# Antibody Fv mutants against a DUF211 domain-containing protein

The target, a DUF211 domain-containing protein from unclassified Candidatus Bathyarchaeota: MVKKGIRHIVLDVLKPHQPGLPEFAEYICELKEVNRADVSLIEMDERTDSLKVVIDGNSVNFENLKEHISKIGAVIHSVDQVIVEEYPSRQQ

The starting Fv, numbered sequentially along each chain: VH: QVQLQQSGAELVKPGASVKLSCKASGYTFTYPIIYWVKQRPGQGLEWIGEILLETGNTNFNEKFKSKATLTVDKSSSTAYMQLSSLTSEDSAVYYCTRMKRYYYWGQGTLVTVSA VL: DIQMTQSPASLSVSVGETVTITCRASENIFDALAWYQQKQGKSPQLLVYAAEYLEDGVPSRFSGSGSGTQYSLKINSLQSEDFGSYYCQHNLKGRITFGGGTKLEIK

Modelled complex:
Amino acid sequence: MVKKGIRHIVLDVLKPHQPGLPEFAEYICELKEVNRADVSLIEMDERTDSLKVVIDGNSVNFENLKEHISKIGAVIHSVDQVIVEEYPSRQQ
Amino acid sequence: QVQLQQSGAELVKPGASVKLSCKASGYTFTYPIIYWVKQRPGQGLEWIGEILLETGNTNFNEKFKSKATLTVDKSSSTAYMQLSSLTSEDSAVYYCTRMKRYYYWGQGTLVTVSA
Amino acid sequence: DIQMTQSPASLSVSVGETVTITCRASENIFDALAWYQQKQGKSPQLLVYAAEYLEDGVPSRFSGSGSGTQYSLKINSLQSEDFGSYYCQHNLKGRITFGGGTKLEIK
Repeated sequence: MVKKGIRHIVLDVLKPHQPGLPEFAEYICELKEVNRADVSLIEMDERTDSLKVVIDGNSVNFENLKEHISKIGAVIHSVDQVIVEEYPSRQQ
Repeated sequence: QVQLQQSGAELVKPGASVKLSCKASGYTFTYPIIYWVKQRPGQGLEWIGEILLETGNTNFNEKFKSKATLTVDKSSSTAYMQLSSLTSEDSAVYYCTRMKRYYYWGQGTLVTVSA
Repeated sequence: DIQMTQSPASLSVSVGETVTITCRASENIFDALAWYQQKQGKSPQLLVYAAEYLEDGVPSRFSGSGSGTQYSLKINSLQSEDFGSYYCQHNLKGRITFGGGTKLEIK
């Protein structure tokens, strides 16, 4: 039996100025399925930061990611890349 | 190391209110979320709700929305849960917990509602 | 709302036996499922997250499996310290529901 899961996803994210980038990256990594969060500032305006967010993980759950960042006021503007991997299930 | 220290047991009368505390310590990240869980004697676990310590933002199980009020004292990193209009159905152990990357549970607070 | 049906409710077994506990969700939960162990008088402790991943420090005799709406926790070669209660829990889209629990008792 094989499973499919998101291993890599690239997002365009709009967030309030707070939290800053270090705290936001740490917050994303509070999800167990996330192994790495690469957060880059693209643009700032008077109220928001526009970010490129690259996430690597094991079977990343997109709806849980979306809900998690929404708790601090961040929204996903677009999904720019997704890599899905097919691999054997750990167990029968 | 992360710790969640809960307040001591409560013995209260029906119709009263009680306020339970959960002090979080030992974490290095800025935006901790604290969850509250109910367990009646000999029964399973029920999620009550959650609070983001930095902002005070909450999310509730609809069943508990009128029973529980969640607040936070950010300066002391302490989350609070007030339970109102207590009945015998509210007699339980109440846990505060973190259910994200690092799973930590408080020791639980026993609430006994008795006439 | 997503309902979680856990079975069996209780199980009486001997040390060395293999045990399987099941949890069924009312709709697809996309592997957003955890398993907890709770010993009497103690707080619950995480065993498995994301349906199949073992929490650090959990013995390899525990394993999680499943997908979609059907999930299982297996305990191979049961040890005396494994007796207690077990709960599944989904965490999808900001909602949290626990299964009804399984009490694992010494035969």

All structures and outcomes here are computed predictions, not laboratory measurements.

## Light-chain tyrosine 53 to lysine

What happens when this CDR-L2 ring becomes a flexible, positively charged side chain?

Result: The modelled interface deteriorates sharply, so the starting design remains the baseline. Tyr53 rests against Asn58 in a target loop. The mutant cannot be placed reliably, leaving the cause unclear.

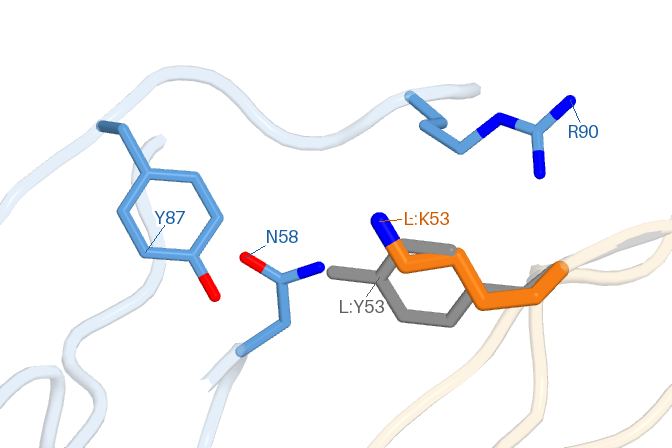
Light-chain tyrosine 53 to lysine, overlaid on the baseline pose near target Asn58, Tyr87 and Arg90, with the old side chain gray, the new one orange and target residues blue. Throughout, dashed lines are the polar contacts of just the one model drawn; the text counts only contacts that most of the models share.

## Heavy-chain proline 32 to leucine

Does replacing a rigid proline in CDR-H1 matter?

Result: Predicted affinity is essentially unchanged, and the baseline stays. Pro32 has no consistent target contact, and leucine only grazes target Glu30. New contacts from light-chain Glu52 to target Ser89 and light-chain Tyr53 to target Arg90 bring no net benefit.

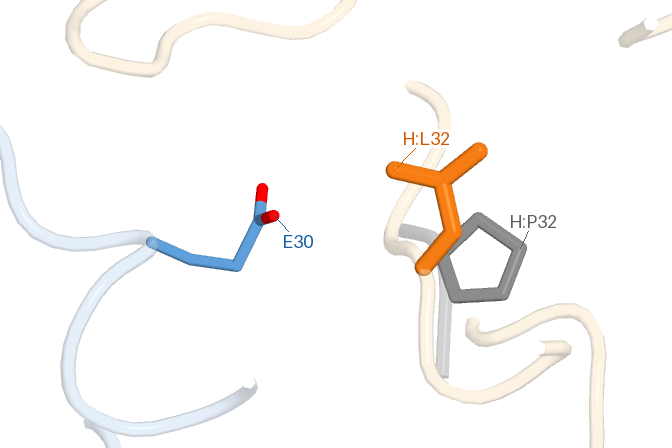
Heavy-chain proline 32 to leucine, with target Glu30.

## Light-chain leucine 92 to arginine

How does a positive charge fare at this CDR-L3 position?

Result: The mutant is a far poorer predicted binder and is dropped. Leu92 lightly touches target Asn61 and Asn64. Target Glu63 and Glu67 might seem natural partners for arginine, but no dependable pose emerges to explain the result.

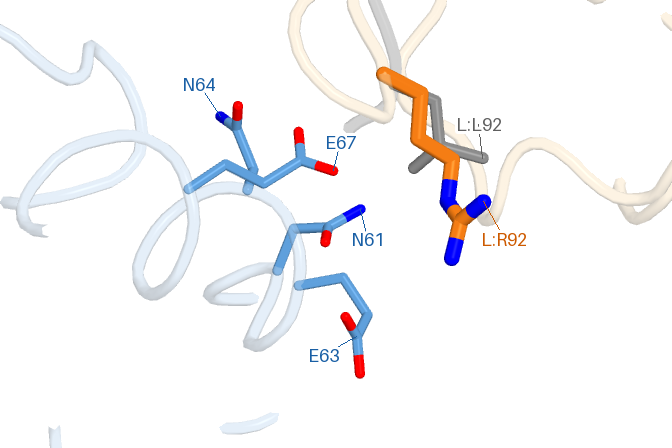
Light-chain leucine 92 to arginine, with target Asn61, Glu63, Asn64 and Glu67.

## Heavy-chain arginine 101 to lysine

What does swapping one basic residue for another do in CDR-H3?

Result: Predicted affinity holds level, and arginine stays. Arg101 hydrogen-bonds to the target backbone at Cys29, Leu31, Lys32 and Val34, where a helix ends in a loop. Lysine keeps all but the Cys29 bond, probably because it is also a long, positive donor. Heavy-chain Tyr103 loses its packing on target Lys32 without evident cost.

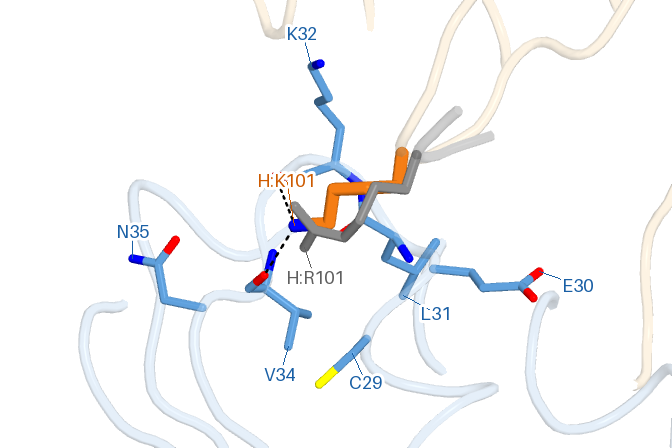
Heavy-chain arginine 101 to lysine, with target Cys29 through Lys32 and Val34.

## Light-chain phenylalanine 30 to leucine

What follows from a smaller hydrophobic residue in CDR-L1?

Result: The modelled interface improves, and this mutant becomes the baseline. Phe30 only brushes target Asn61, whereas Leu30 hydrogen-bonds to it through its own backbone. The smaller side chain may let the loop settle closer.

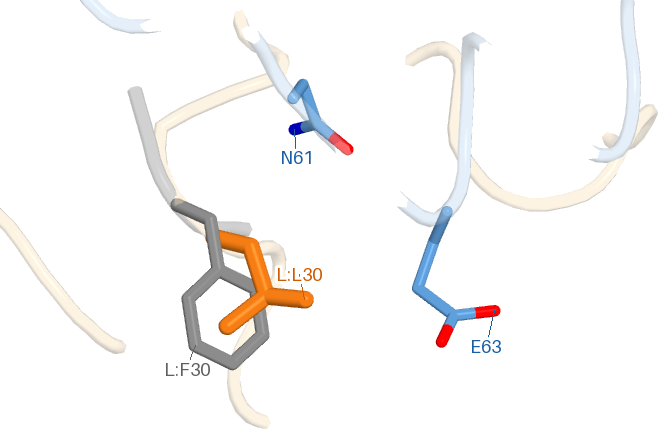
Light-chain phenylalanine 30 to leucine, with target Asn61 and Glu63.

## Heavy-chain proline 32 to leucine and leucine 52 to isoleucine

How do these CDR-H1 and CDR-H2 mutations fare together?

Result: Predicted affinity increases, and both enter the baseline. Position 32 makes no lasting contact before or after. Leu52 skims target Lys71 and Ile72, while Ile52 packs against Lys71, perhaps because its branching suits that side chain's hydrocarbon stem. Heavy-chain Tyr31 also gains packing on target Glu23. Leu32 alone was neutral earlier, but Ile52 is never tested alone, so the credit belongs to the pair.

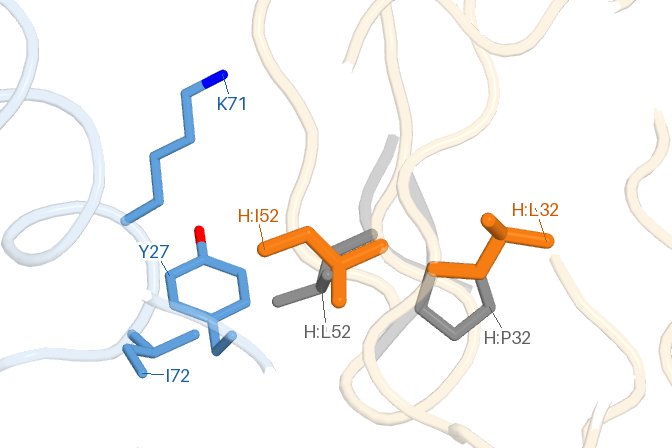
Heavy-chain leucine 52 to isoleucine and proline 32 to leucine, with target Tyr27, Lys71 and Ile72.

## Light-chain tyrosine 53 to lysine

What does this mutation do on the current baseline?

Result: It is now predicted to stabilize the complex and is carried forward. Here Tyr53 merely grazes target Ser59, while lysine packs against target Asn58. The tyrosine has already lost its Asn58 packing, so replacing it may cost less. The same mutation can have opposite outcomes in different backgrounds.

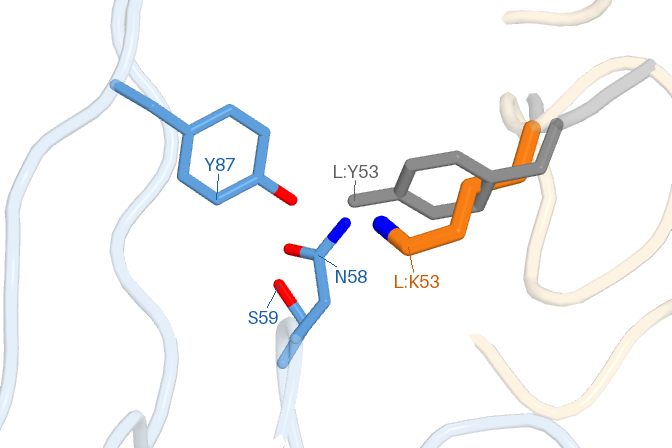
Light-chain tyrosine 53 to lysine, with target Asn58, Ser59 and Tyr87.

## Light-chain alanine 32 to glycine

What is the effect of removing a methyl group from CDR-L1?

Result: The mutation is computed to be unfavorable, so alanine stays. Ala32 lightly touches target Asn61 and Asn64, and glycine only Asn61. Light-chain Lys53 also loses its packing on target Asn58, and light-chain Asn91 its backbone bond to target Asn64. Glycine's flexibility may unsettle the neighboring loops.

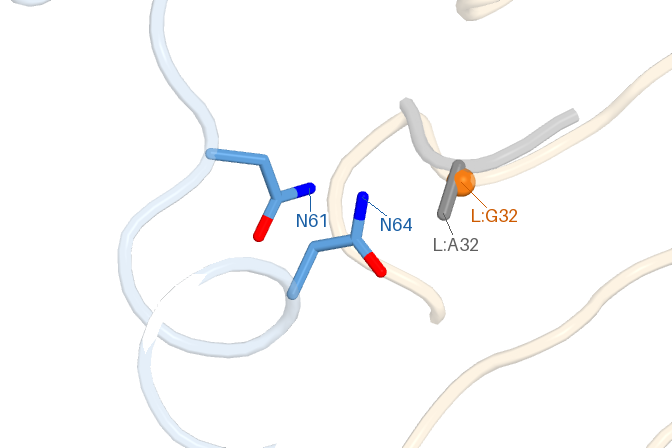
Light-chain alanine 32 to glycine, with target Asn61 and Asn64.

## Light-chain lysine 53 to threonine

How does a short, uncharged side chain compare here?

Result: Predicted affinity decreases, and the baseline keeps lysine. Lys53 packs on target Asn58, but threonine makes no persistent contact and is probably too short. A new hydrogen bond from light-chain Glu52 to target Ser89 does not compensate.

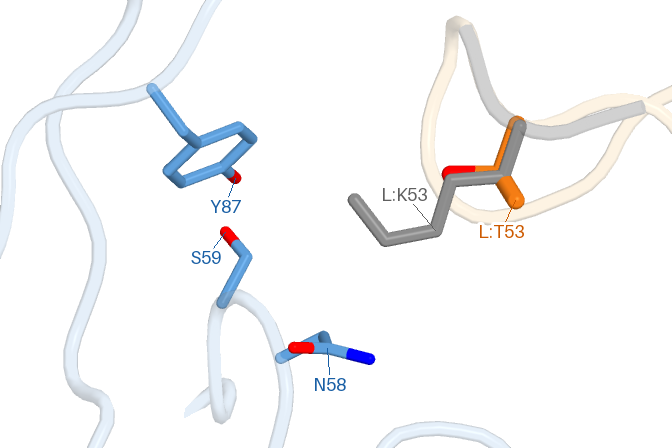
Light-chain lysine 53 to threonine, with target Asn58, Ser59 and Tyr87.

## Light-chain asparagine 91 to aspartate

What happens when CDR-L3 gains a negative charge with little change in shape?

Result: The mutant is a better predicted binder and becomes the baseline. Both residues bond to target Asn64 through their backbone, so the local contact does not explain the gain. Elsewhere, light-chain Glu52 gains hydrogen bonds to target Ser89 and the Arg90 backbone, and light-chain Lys53 to the target's Asn58 backbone. Heavy-chain Ile33 and Lys100 lose packing on target Tyr27 and His68, respectively, suggesting a small shift of the Fv.

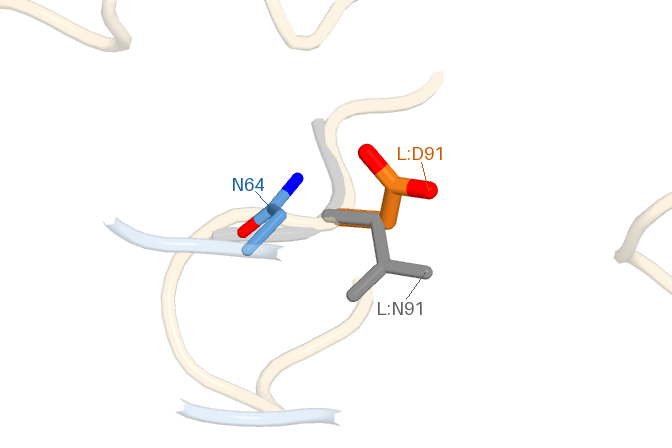
Light-chain asparagine 91 to aspartate, with target Asn64.

## Heavy-chain threonine 28 to serine and tyrosine 35 to threonine

What does shrinking two CDR-H1 side chains do?

Result: The modelled interface is about the same, and neither mutation is kept. Position 28 has no regular target contact either way, and threonine at 35 gives up only the tyrosine's faint touch on target Lys71.

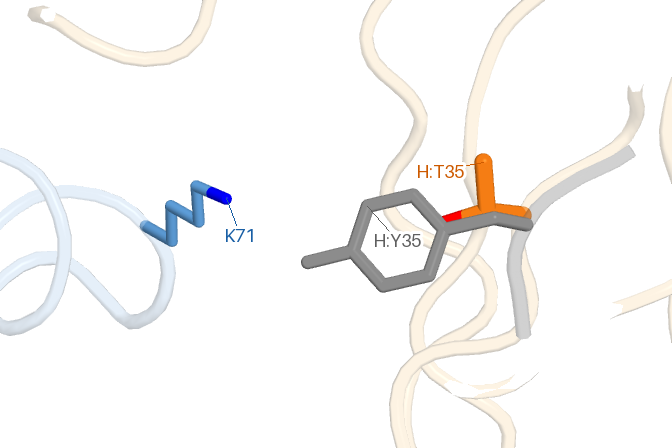
Heavy-chain tyrosine 35 to threonine, with target Lys71.

## Heavy-chain arginine 101 to asparagine

How does a short, neutral amide compare with arginine?

Result: The mutation is predicted to destabilize the complex severely and is discarded. Asparagine packs and hydrogen-bonds only with target Glu30, losing the bonds to the backbone of Cys29, Leu31, Lys32 and Val34. Heavy-chain Lys100 also stops packing on target Glu30. Since lysine is tolerated at 101, length and positive charge probably both help engage the backbone carbonyls.

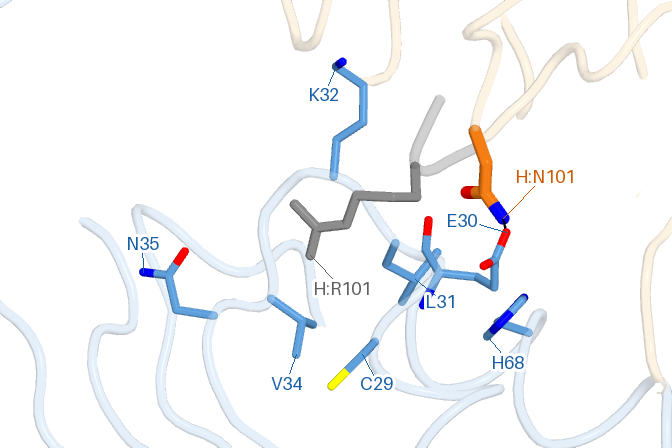
Heavy-chain arginine 101 to asparagine, with target Cys29 through Lys32 and Val34.

## Heavy-chain arginine 101 to lysine

How does this swap fare on the current baseline?

Result: Again, predicted affinity hardly moves, and arginine remains. Lysine now bonds to the target backbone at Cys29, Leu31 and Val34 and still packs on target Glu30 and Lys32, preserving most of arginine's network.

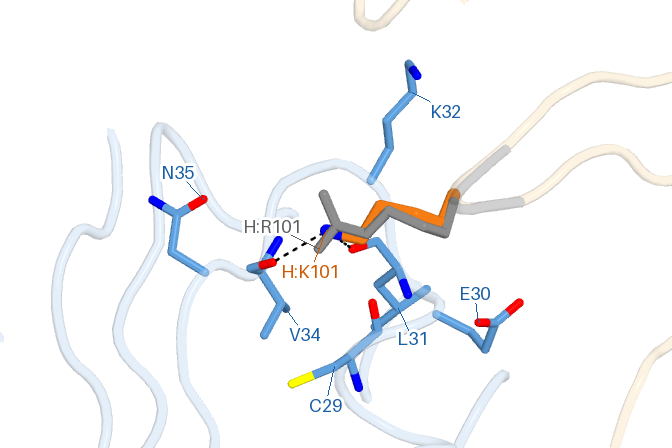
Heavy-chain arginine 101 to lysine, with target Cys29 through Lys32 and Val34.

## Heavy-chain leucine 32 to isoleucine

Does side-chain branching matter at this CDR-H1 position?

Result: The mutation is computed to be neutral, and leucine stays. Isoleucine loses only a glancing contact with target Glu30, which apparently contributes little.

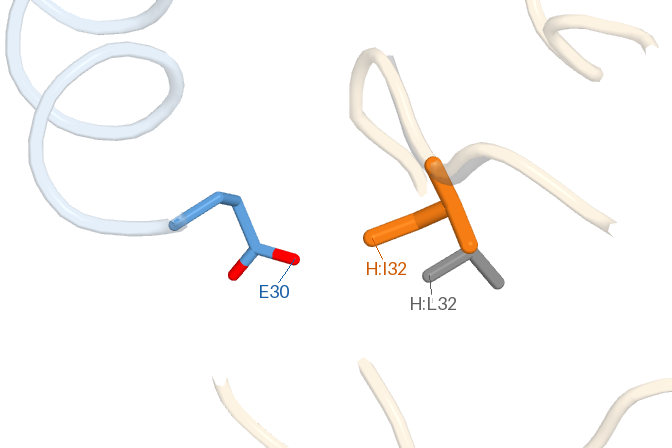
Heavy-chain leucine 32 to isoleucine, with target Glu30.

## Heavy-chain threonine 30 to serine

What changes when this CDR-H1 residue keeps its hydroxyl but loses its methyl?

Result: The mutant is a comparable predicted binder, so the baseline stands. Both residues just skim Glu23 on a target helix.

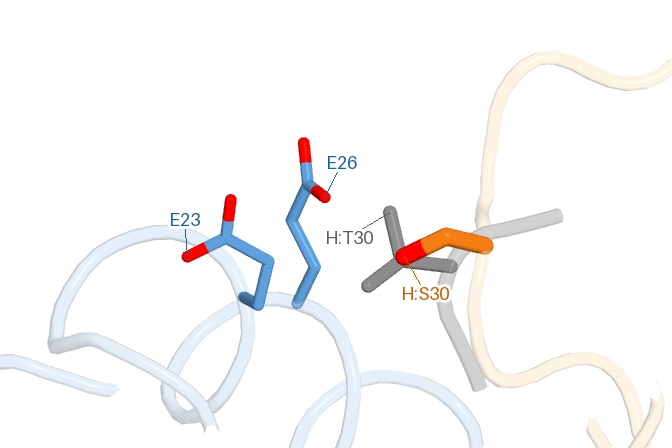
Heavy-chain threonine 30 to serine, with target Glu23 and Glu26.

## Light-chain leucine 92 to phenylalanine

What does an aromatic ring do in CDR-L3?

Result: The modelled interface neither improves nor deteriorates, and leucine is retained. Leu92 brushes target Asn61, Glu63 and Asn64. Phenylalanine packs on Glu63, but light-chain Leu30 stops doing so, which looks like an even trade. Heavy-chain Ile33 also regains packing on target Tyr27.

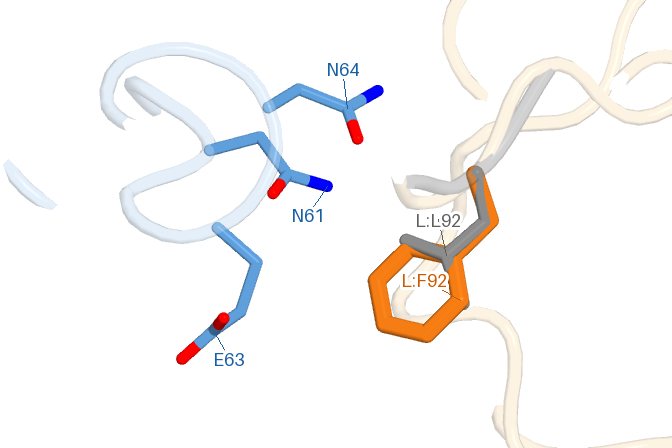
Light-chain leucine 92 to phenylalanine, with target Asn61, Glu63 and Asn64.

## Heavy-chain leucine 32 to asparagine and light-chain leucine 92 to isoleucine

How does a polar residue in CDR-H1 combine with altered branching in CDR-L3?

Result: Predicted affinity falls, and neither mutation is kept. Heavy-chain Asn32 loses the faint contact with target Glu30, while light-chain Ile92 grazes the same residues as leucine. Although heavy-chain Ile33 gains packing on target Tyr27, light-chain Lys93 loses its backbone bond to target Asn64. That loss may matter, but the two mutations cannot be judged separately.

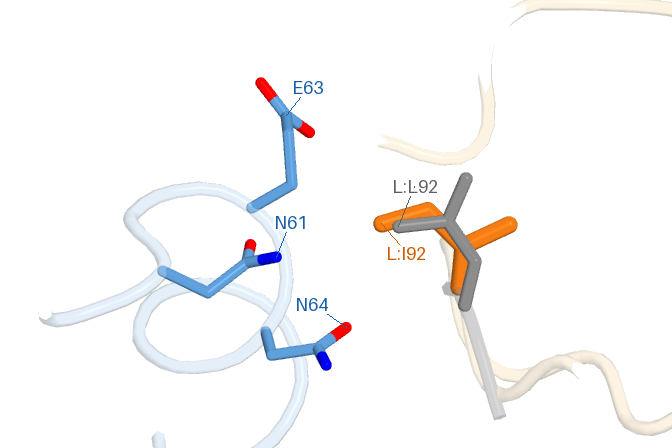
Light-chain leucine 92 to isoleucine, with target Asn61, Glu63 and Asn64.

## Heavy-chain tyrosine 31 to threonine and light-chain lysine 53 to histidine

What follows when CDR-H1 loses a ring and CDR-L2 gains one?

Result: The pair is computed to be strongly unfavorable, and the baseline is unchanged. Tyr31 packs across target Pro19, Glu23, Tyr27 and Ile72. Threonine keeps Glu23 and Tyr27 and adds Glu26, but loses the two nonpolar partners. His53 only brushes target Asn58 and Ser59, lacking lysine's bond to the Asn58 backbone. Heavy-chain Lys100 also loses packing on target Glu30, and new heavy-chain contacts with target Tyr27 and Lys71 do not compensate. Either mutation, or both, could be responsible.

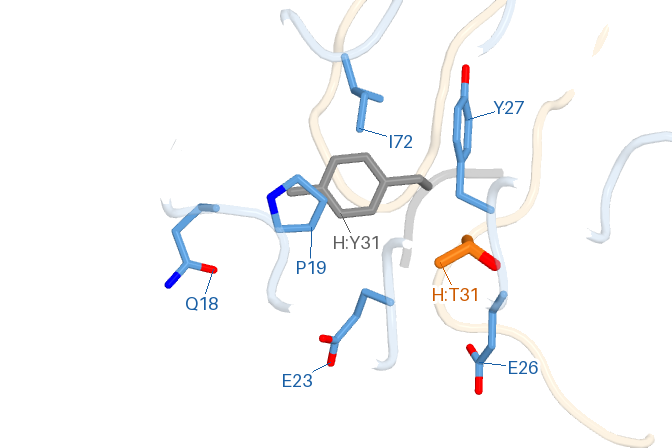
Heavy-chain tyrosine 31 to threonine, with target Pro19, Glu23, Glu26, Tyr27 and Ile72.

## The final design and what the target favors

The best design overall: VH: QVQLQQSGAELVKPGASVKLSCKASGYTFTYLIIYWVKQRPGQGLEWIGEIILETGNTNFNEKFKSKATLTVDKSSSTAYMQLSSLTSEDSAVYYCTRMKRYYYWGQGTLVTVSA VL: DIQMTQSPASLSVSVGETVTITCRASENILDALAWYQQKQGKSPQLLVYAAEKLEDGVPSRFSGSGSGTQYSLKINSLQSEDFGSYYCQHDLKGRITFGGGTKLEIK

It carries heavy-chain Leu32 and Ile52 and light-chain Leu30, Lys53 and Asp91. It is a far better predicted binder than the starting Fv, with a confidently modelled interface.

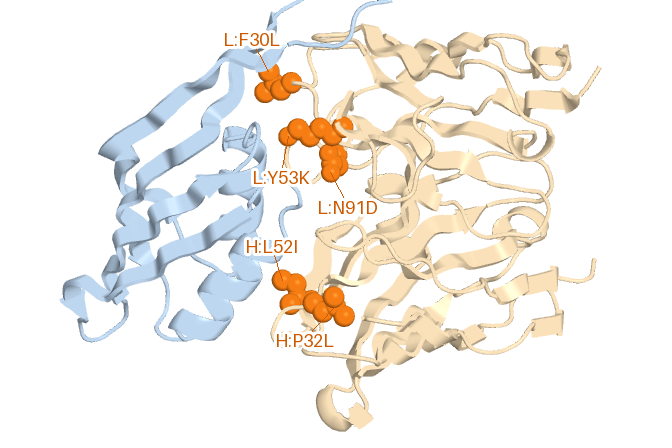
The final complex, with the target pale blue, the binder pale orange and side chains that differ from the start as orange spheres.

The predictions favor a long, positive side chain at heavy-chain 101, arginine or lysine, to bond with the target backbone between Cys29 and Val34. On the target's helices, heavy-chain Tyr31 covers a largely nonpolar patch and Ile52 packs on target Lys71, though neither is tested alone. Salt bridges, also untested, link heavy-chain Glu50 and Arg98 to target Lys71 and Glu30, and light-chain Asp31 and Glu55 to target Lys3 and Lys32.

In the light chain, the predictions favor leucine at 30, alanine at 32, aspartate at 91 and leucine or phenylalanine at 92, around the backbone bonds to target Asn61 and Asn64. Lysine at 53 is preferred for reaching target Asn58, but only in the later background.

They argue against asparagine at heavy-chain 101 and, in the light chain, glycine at 32, threonine at 53 and arginine at 92. Conservative changes at peripheral positions, such as heavy-chain 30 and 32, offer little predicted gain on their own.